# A minibinder on the carbohydrate porin of Photorhabdus temperata

The binder covers a stretch of β-strands and adjoining loops on the Photorhabdus temperata carbohydrate porin, where aromatic and aliphatic side chains mix with polar and charged ones. Its 67 residues form two helices joined by a loop.

Target sequence: MGSLAVFYGGEQSRYRVNANEMENMIWIRGDSVFNKTPYFNYNNSEYEDHTYSHYIAITHQITKPDASMPFRGWYIDGKANYAPKDRNLFNTDVSLSLFSIGPFDSRPTDMLTFGLSYNKFSNDAKDYFARNGQFAESYSATASASYSYRVYNGIYWTNSLSYTHHPSVTPKEDDAYNLLTQITFSL

Starting binder: HDDDDDDDREAERRRLMAEIKALIQAMHAVSASSSSSGSGDGAAEQQQQLRQLRTQLLFAVDKYKQL

Predicted structure:
Amino acid sequence: MGSLAVFYGGEQSRYRVNANEMENMIWIRGDSVFNKTPYFNYNNSEYEDHTYSHYIAITHQITKPDASMPFRGWYIDGKANYAPKDRNLFNTDVSLSLFSIGPFDSRPTDMLTFGLSYNKFSNDAKDYFARNGQFAESYSATASASYSYRVYNGIYWTNSLSYTHHPSVTPKEDDAYNLLTQITFSL
Amino acid sequence: HDDDDDDDREAERRRLMAEIKALIQAMHAVSASSSSSGSGDGAAEQQQQLRQLRTQLLFAVDKYKQL
């Protein structure tokens, strides 16, 4: 039996669901990040000396097809993030992924991943660009998939494909496709 | 003595399980924290870090299966 607790605050905090029970893993994390690097404020054209953000994220193992490998199965992962729109170009981000470790019985050590993300650009930034004669997009969205294939002990071949709608805040750009292929070796 | 070898293998299995859990959590932490920066350089570095952690995870899973 696992346990679940949701914990969120204005200072850094971390919560881990019962780490000693892999098959009941539900991990919820929330945090507030404080950053002291100068940040341009889009509304008054002055620099702020800090910003912050808040996020909540959850990961949950949905299936356990093989008791001898309790980490095998499908996982759902979701995240939402907020940062002040007056000093952050991306003020809301949401992502969702679905991934599997060992998605097929004949491939218990492969990994399959699907992802969706949505990044909302700040309306304050968009207004700032407009005042300076520039167009800016309102959001960006990405869909991705990857597969990691175990070729041999310690060798993986990973292929990743992504599609991004509105890949640039400014200027306007056509949608982007990316293919990445990698071979990795254990040392 | 065969019982000692079985105990060592089981201890290594527990160690790898803990490593696998920690790597999944590390990947979650990178994904959860990194989008707030909004930097193009930060986004590329985040993706590289996630790829490295995924690779480490898969190597640990592979070792676990071989036990």

All structures and outcomes here are computed, and none has been checked by experiment. Each round makes swaps in the parent sequence, the best binder so far.

## Round 1

In the R51K and D62K variant, the predicted interaction with the target is greatly weakened. In the parent's second helix, R51 rests on target L180, while D62 forms a salt bridge with target R150 and a hydrogen bond to the backbone of target G154. The variant has no reliable pose. K62 probably repels R150, though R51K may contribute.

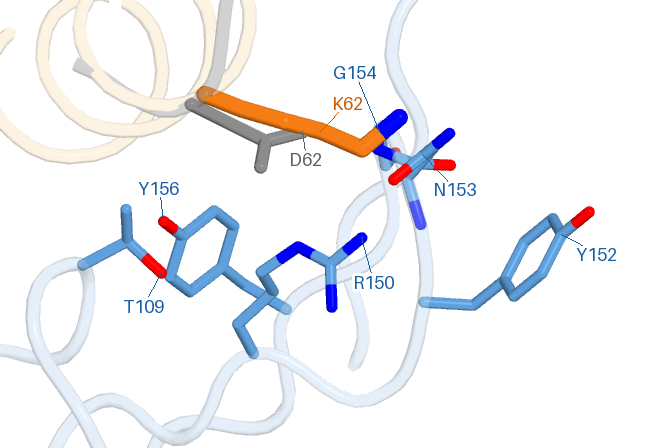
D62K laid onto the parent pose near target R150 and G154, with the old side chain gray, the new one orange and target residues blue. Here and below, any dashes link polar atoms that lie close in one sampled model; the text counts only contacts that most of the models share.

## Round 2

Compared with the parent sequence, the binder carrying H28F and S31Q gains predicted affinity. In the first helix, F28 gives up histidine's hydrogen bonds to target T59 and D77, keeps the packing against target W27, A57, I58 and T59, and reaches target M25. Q31 loses a backbone hydrogen bond to target K79 and only grazes the surface. Phenylalanine plausibly suits its largely nonpolar patch, but neither swap is tested alone. Both carry forward.

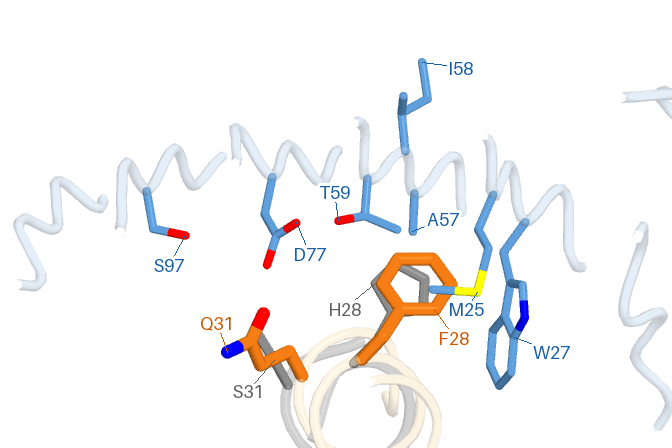
H28F and S31Q with target M25, W27, T59 and D77.

## Round 3

With S34P and F59I, the binder's predicted hold tightens. In the loop, S34 hardly meets the target, whereas P34 lies against target Y55 and may stiffen the backbone. In the second helix, I59 keeps target Y156 and S186 but loses G154, T184 and F185. Binder M27 gains target F99, and binder F28 moves toward target Y75 and D77. Both swaps join the parent sequence.

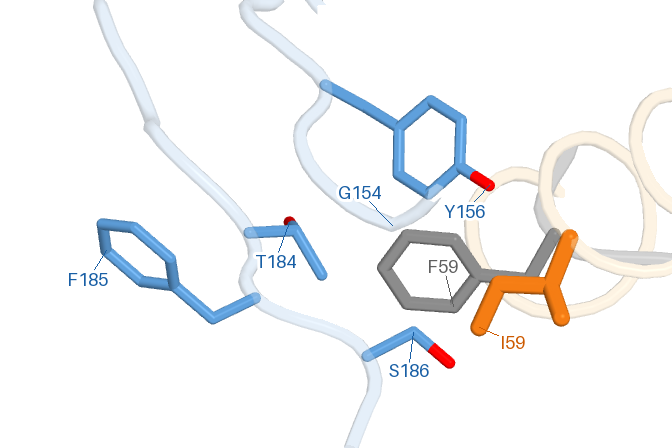
F59I with target Y156, T184 and S186.

## Round 4

In the L57W and L58I variant, the modelled interaction is far weaker. Both second-helix leucines touch target M111 in the parent, with L57 also on target F99 and L58 on target S148 and Y156. No dependable pose emerges. Tryptophan may be too bulky, or β-branched isoleucine may fit the helix poorly.

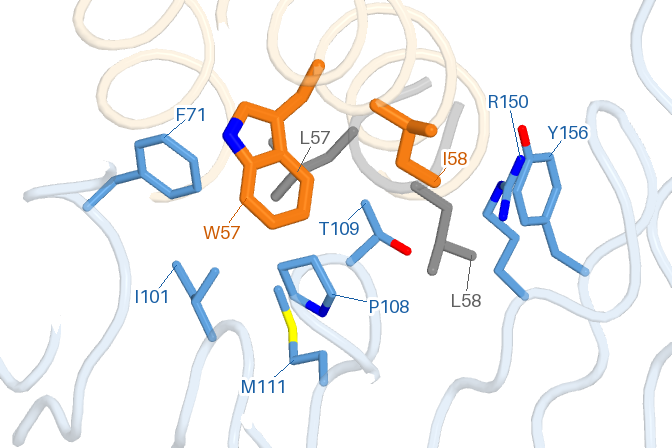
L57W and L58I with target I101, M111 and Y156.

## Round 5

Against the parent sequence, the binder carrying L57F and I59V shows a large loss of predicted affinity. It cannot be placed with confidence. A ring at position 57 may crowd target F99 and M111, while the shorter valine may reach target Y156 and S186 less well.

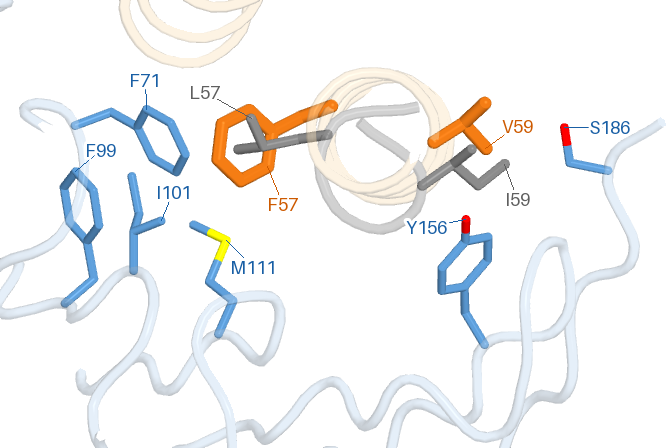
L57F and I59V with target F99, M111, Y156 and S186.

## Round 6

With S37N and I59Y, the predicted hold loosens. Loop position 37 goes from marginal contact to nothing steady. Y59 adds target N153 and G154 and a backbone hydrogen bond to target Y156, but the pose shifts: binder M27 leaves target F99, and binder R54 loses its bond to the target M111 backbone. These losses may outweigh the local gains.

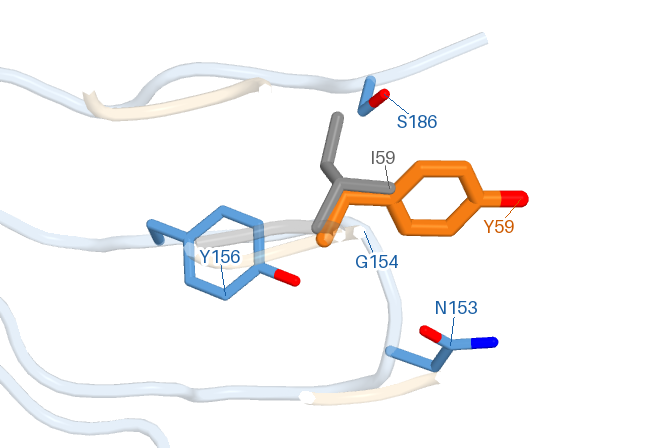
I59Y with target N153, G154 and Y156.

## Round 7

In the I24F and L58W variant, the computed interaction is sharply weakened. The parent's I24, in the first helix, sits against target Y75 and I101, and its L58 against target M111, S148 and Y156. Either site may lack room for a ring, but there is no trustworthy pose to show which.

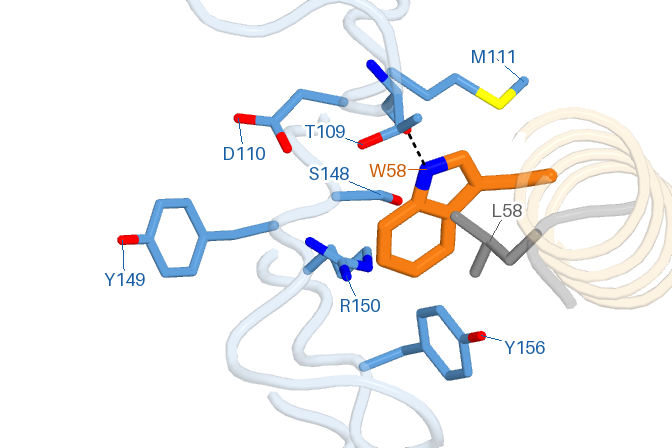
L58W with target M111, S148 and Y156.

## Round 8

Relative to the parent sequence, the binder carrying G38N and L57P loses much of its predicted affinity. Loop residue G38 has no stable contact to lose, whereas L57 covers target F99 and M111. Proline probably disrupts the second helix, although the loop may also need glycine's flexibility. No convincing pose is found.

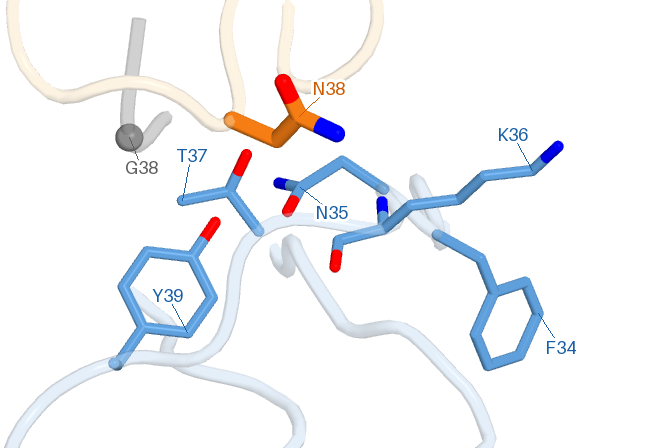
G38N laid onto the parent pose near target N35, K36 and Y39.

## Round 9

With R54Y and K65I, the modelled hold loosens. Both lie in the second helix. Y54 keeps target M111 and S148 and adds F99, but loses arginine's hydrogen bonds to target T113 and the M111 backbone. I65 touches target M69, P108 and T109 just as lysine does, so the missing bonds are a plausible, unproven cause.

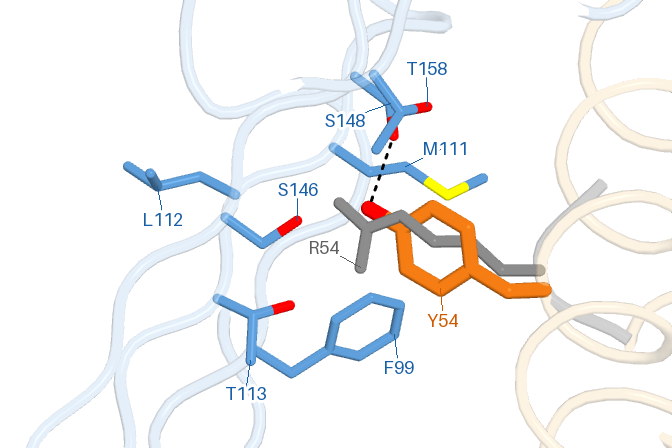
R54Y with target F99, M111, T113 and S148.

## Round 10

In the I59F and K65Y variant, the predicted interaction is roughly preserved. F59 regains target G154, T184 and F185, and Y65 keeps lysine's partners. The pose shifts and binder M27 loses target F99, so gains and losses may cancel. The round 3 design remains the parent sequence.

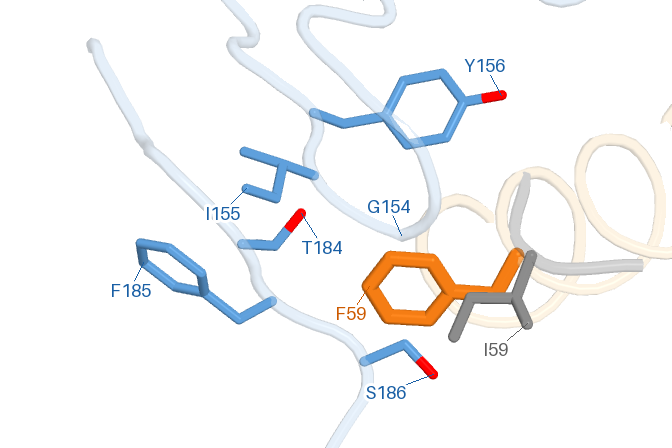
I59F with target G154, Y156, T184 and F185.

## Round 11

Compared with the parent sequence, the binder carrying M17K and D62N shows a steep drop in predicted affinity. First-helix M17 nestles against target P70 and F71, while K17 only skims P70. Neutral N62 hydrogen-bonds to target R150 and N153 but cannot keep the salt bridge, and the pose moves. Lost nonpolar packing and lost charge pairing could each be responsible.

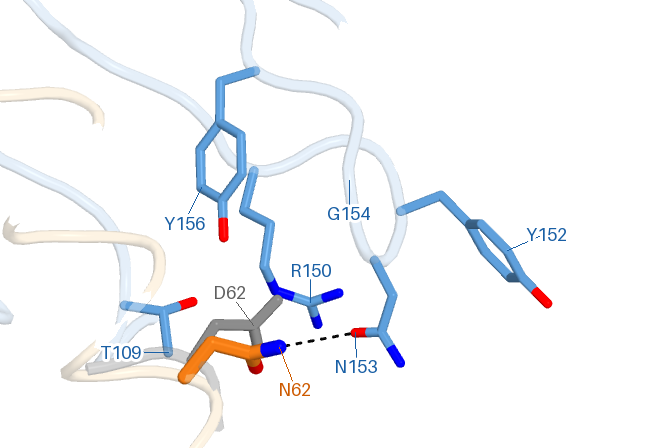
D62N with target T109, R150 and N153.

## Round 12

With I24L, M27R, S33E and K65Y, the predicted hold tightens. L24 keeps target Y75 and trades I101 for F99. R27 still leans on target F99 and adds a salt bridge to target D77, suiting a site where nonpolar and acidic residues meet. In the loop, E33 makes a backbone hydrogen bond to target K79, and binder S35 gains one to target D93. Y65 retains lysine's contacts. Credit cannot be divided, and all four swaps carry forward.

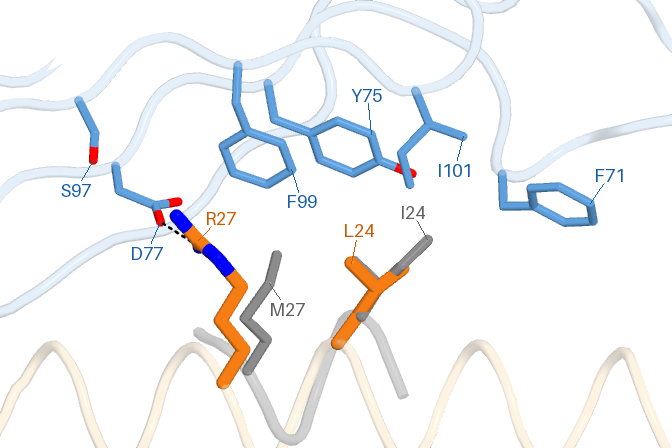
I24L and M27R with target Y75, D77 and F99.

## Round 13

In the A29E and T55S variant, the modelled interaction stays about the same. First-helix E29 loses alanine's contact with target W27, while second-helix S55 stays against target T184 and adds a hydrogen bond to it. The effects may offset each other, and neither swap is kept.

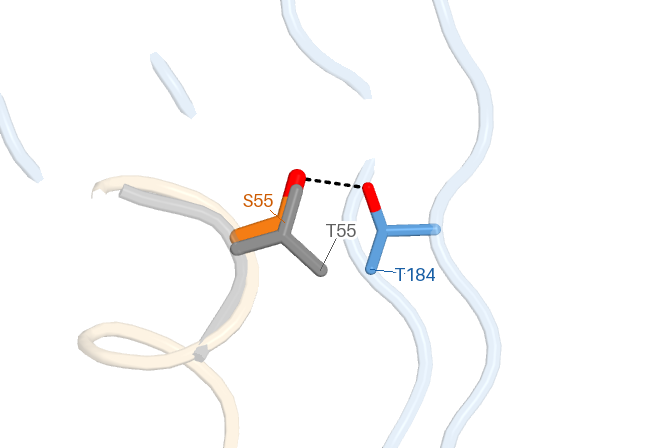
T55S with target T184.

## Round 14

Against the parent sequence, the binder carrying T55S and V61N suffers a large loss of predicted affinity. In the parent's second helix, V61 sits among target F71, I101 and T109. The variant has no reliable pose. Since T55S is tolerated in round 13, the likelier cause is a polar amide in this mostly nonpolar site.

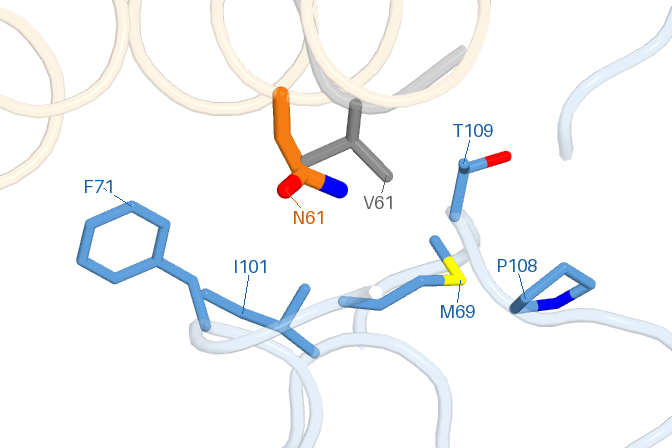
V61N with target F71, I101 and T109.

## Round 15

With S37P and Q66L, the predicted hold is essentially unchanged. P37 brushes target T51 and N88, where serine has no steady partner. Near the end of the second helix, L66 meets target N153 as glutamine does. Both positions appear peripheral, and the parent sequence stands.

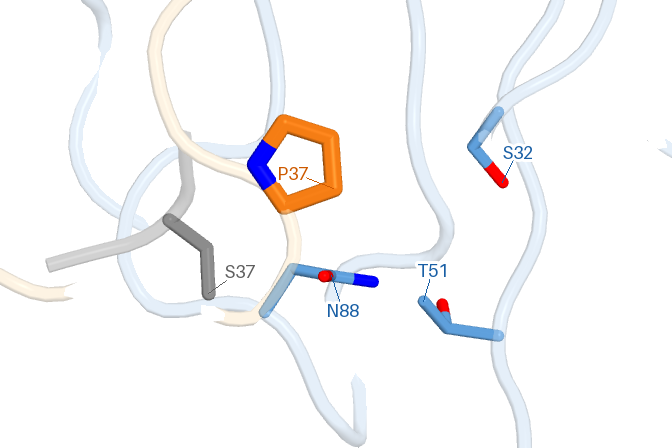
S37P near target T51 and N88, with the old binder laid onto the new pose.

## The resulting design

The best design comes from round 12 and is predicted to bind far better than the start. It carries I24L, M27R, H28F, S31Q, S33E, S34P, F59I and K65Y.

Final binder: HDDDDDDDREAERRRLMAEIKALLQARFAVQAEPSSSGSGDGAAEQQQQLRQLRTQLLIAVDKYYQL

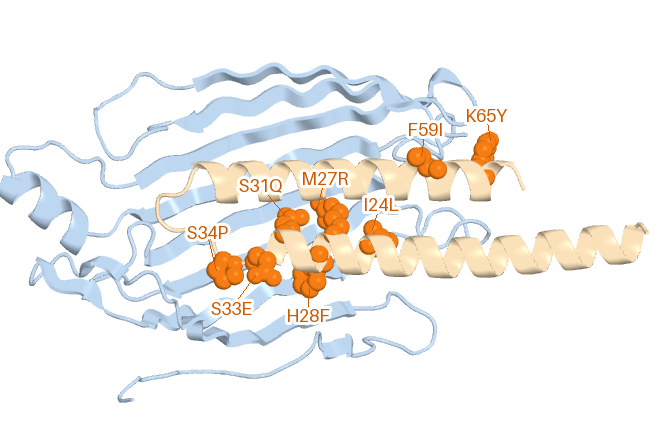
The whole final complex, with the target pale blue, the binder pale orange and side chains that differ from the start as orange spheres.

## What this target wants

Because swaps come in groups, preferences at single positions are inferences. On the binder's first helix, the predictions favor nonpolar M17 and I20 at target F71, an aliphatic residue at 24 beside target Y75, arginine at 27 for target D77, and phenylalanine at 28 near target W27. In the loop, they favor P34 against target Y55.

On the second helix, they favor leucines at 57 and 58 near target M111, hydrogen-bonding R54, nonpolar V61, and acidic D62 opposite target R150. Binder positions 55, 65 and 66 allow some variation, and 59 accepts isoleucine or phenylalanine. The predictions argue against rings at 24, 57 or 58, proline at 57, polar residues at 17 or 61, and removing or reversing the charge at 62.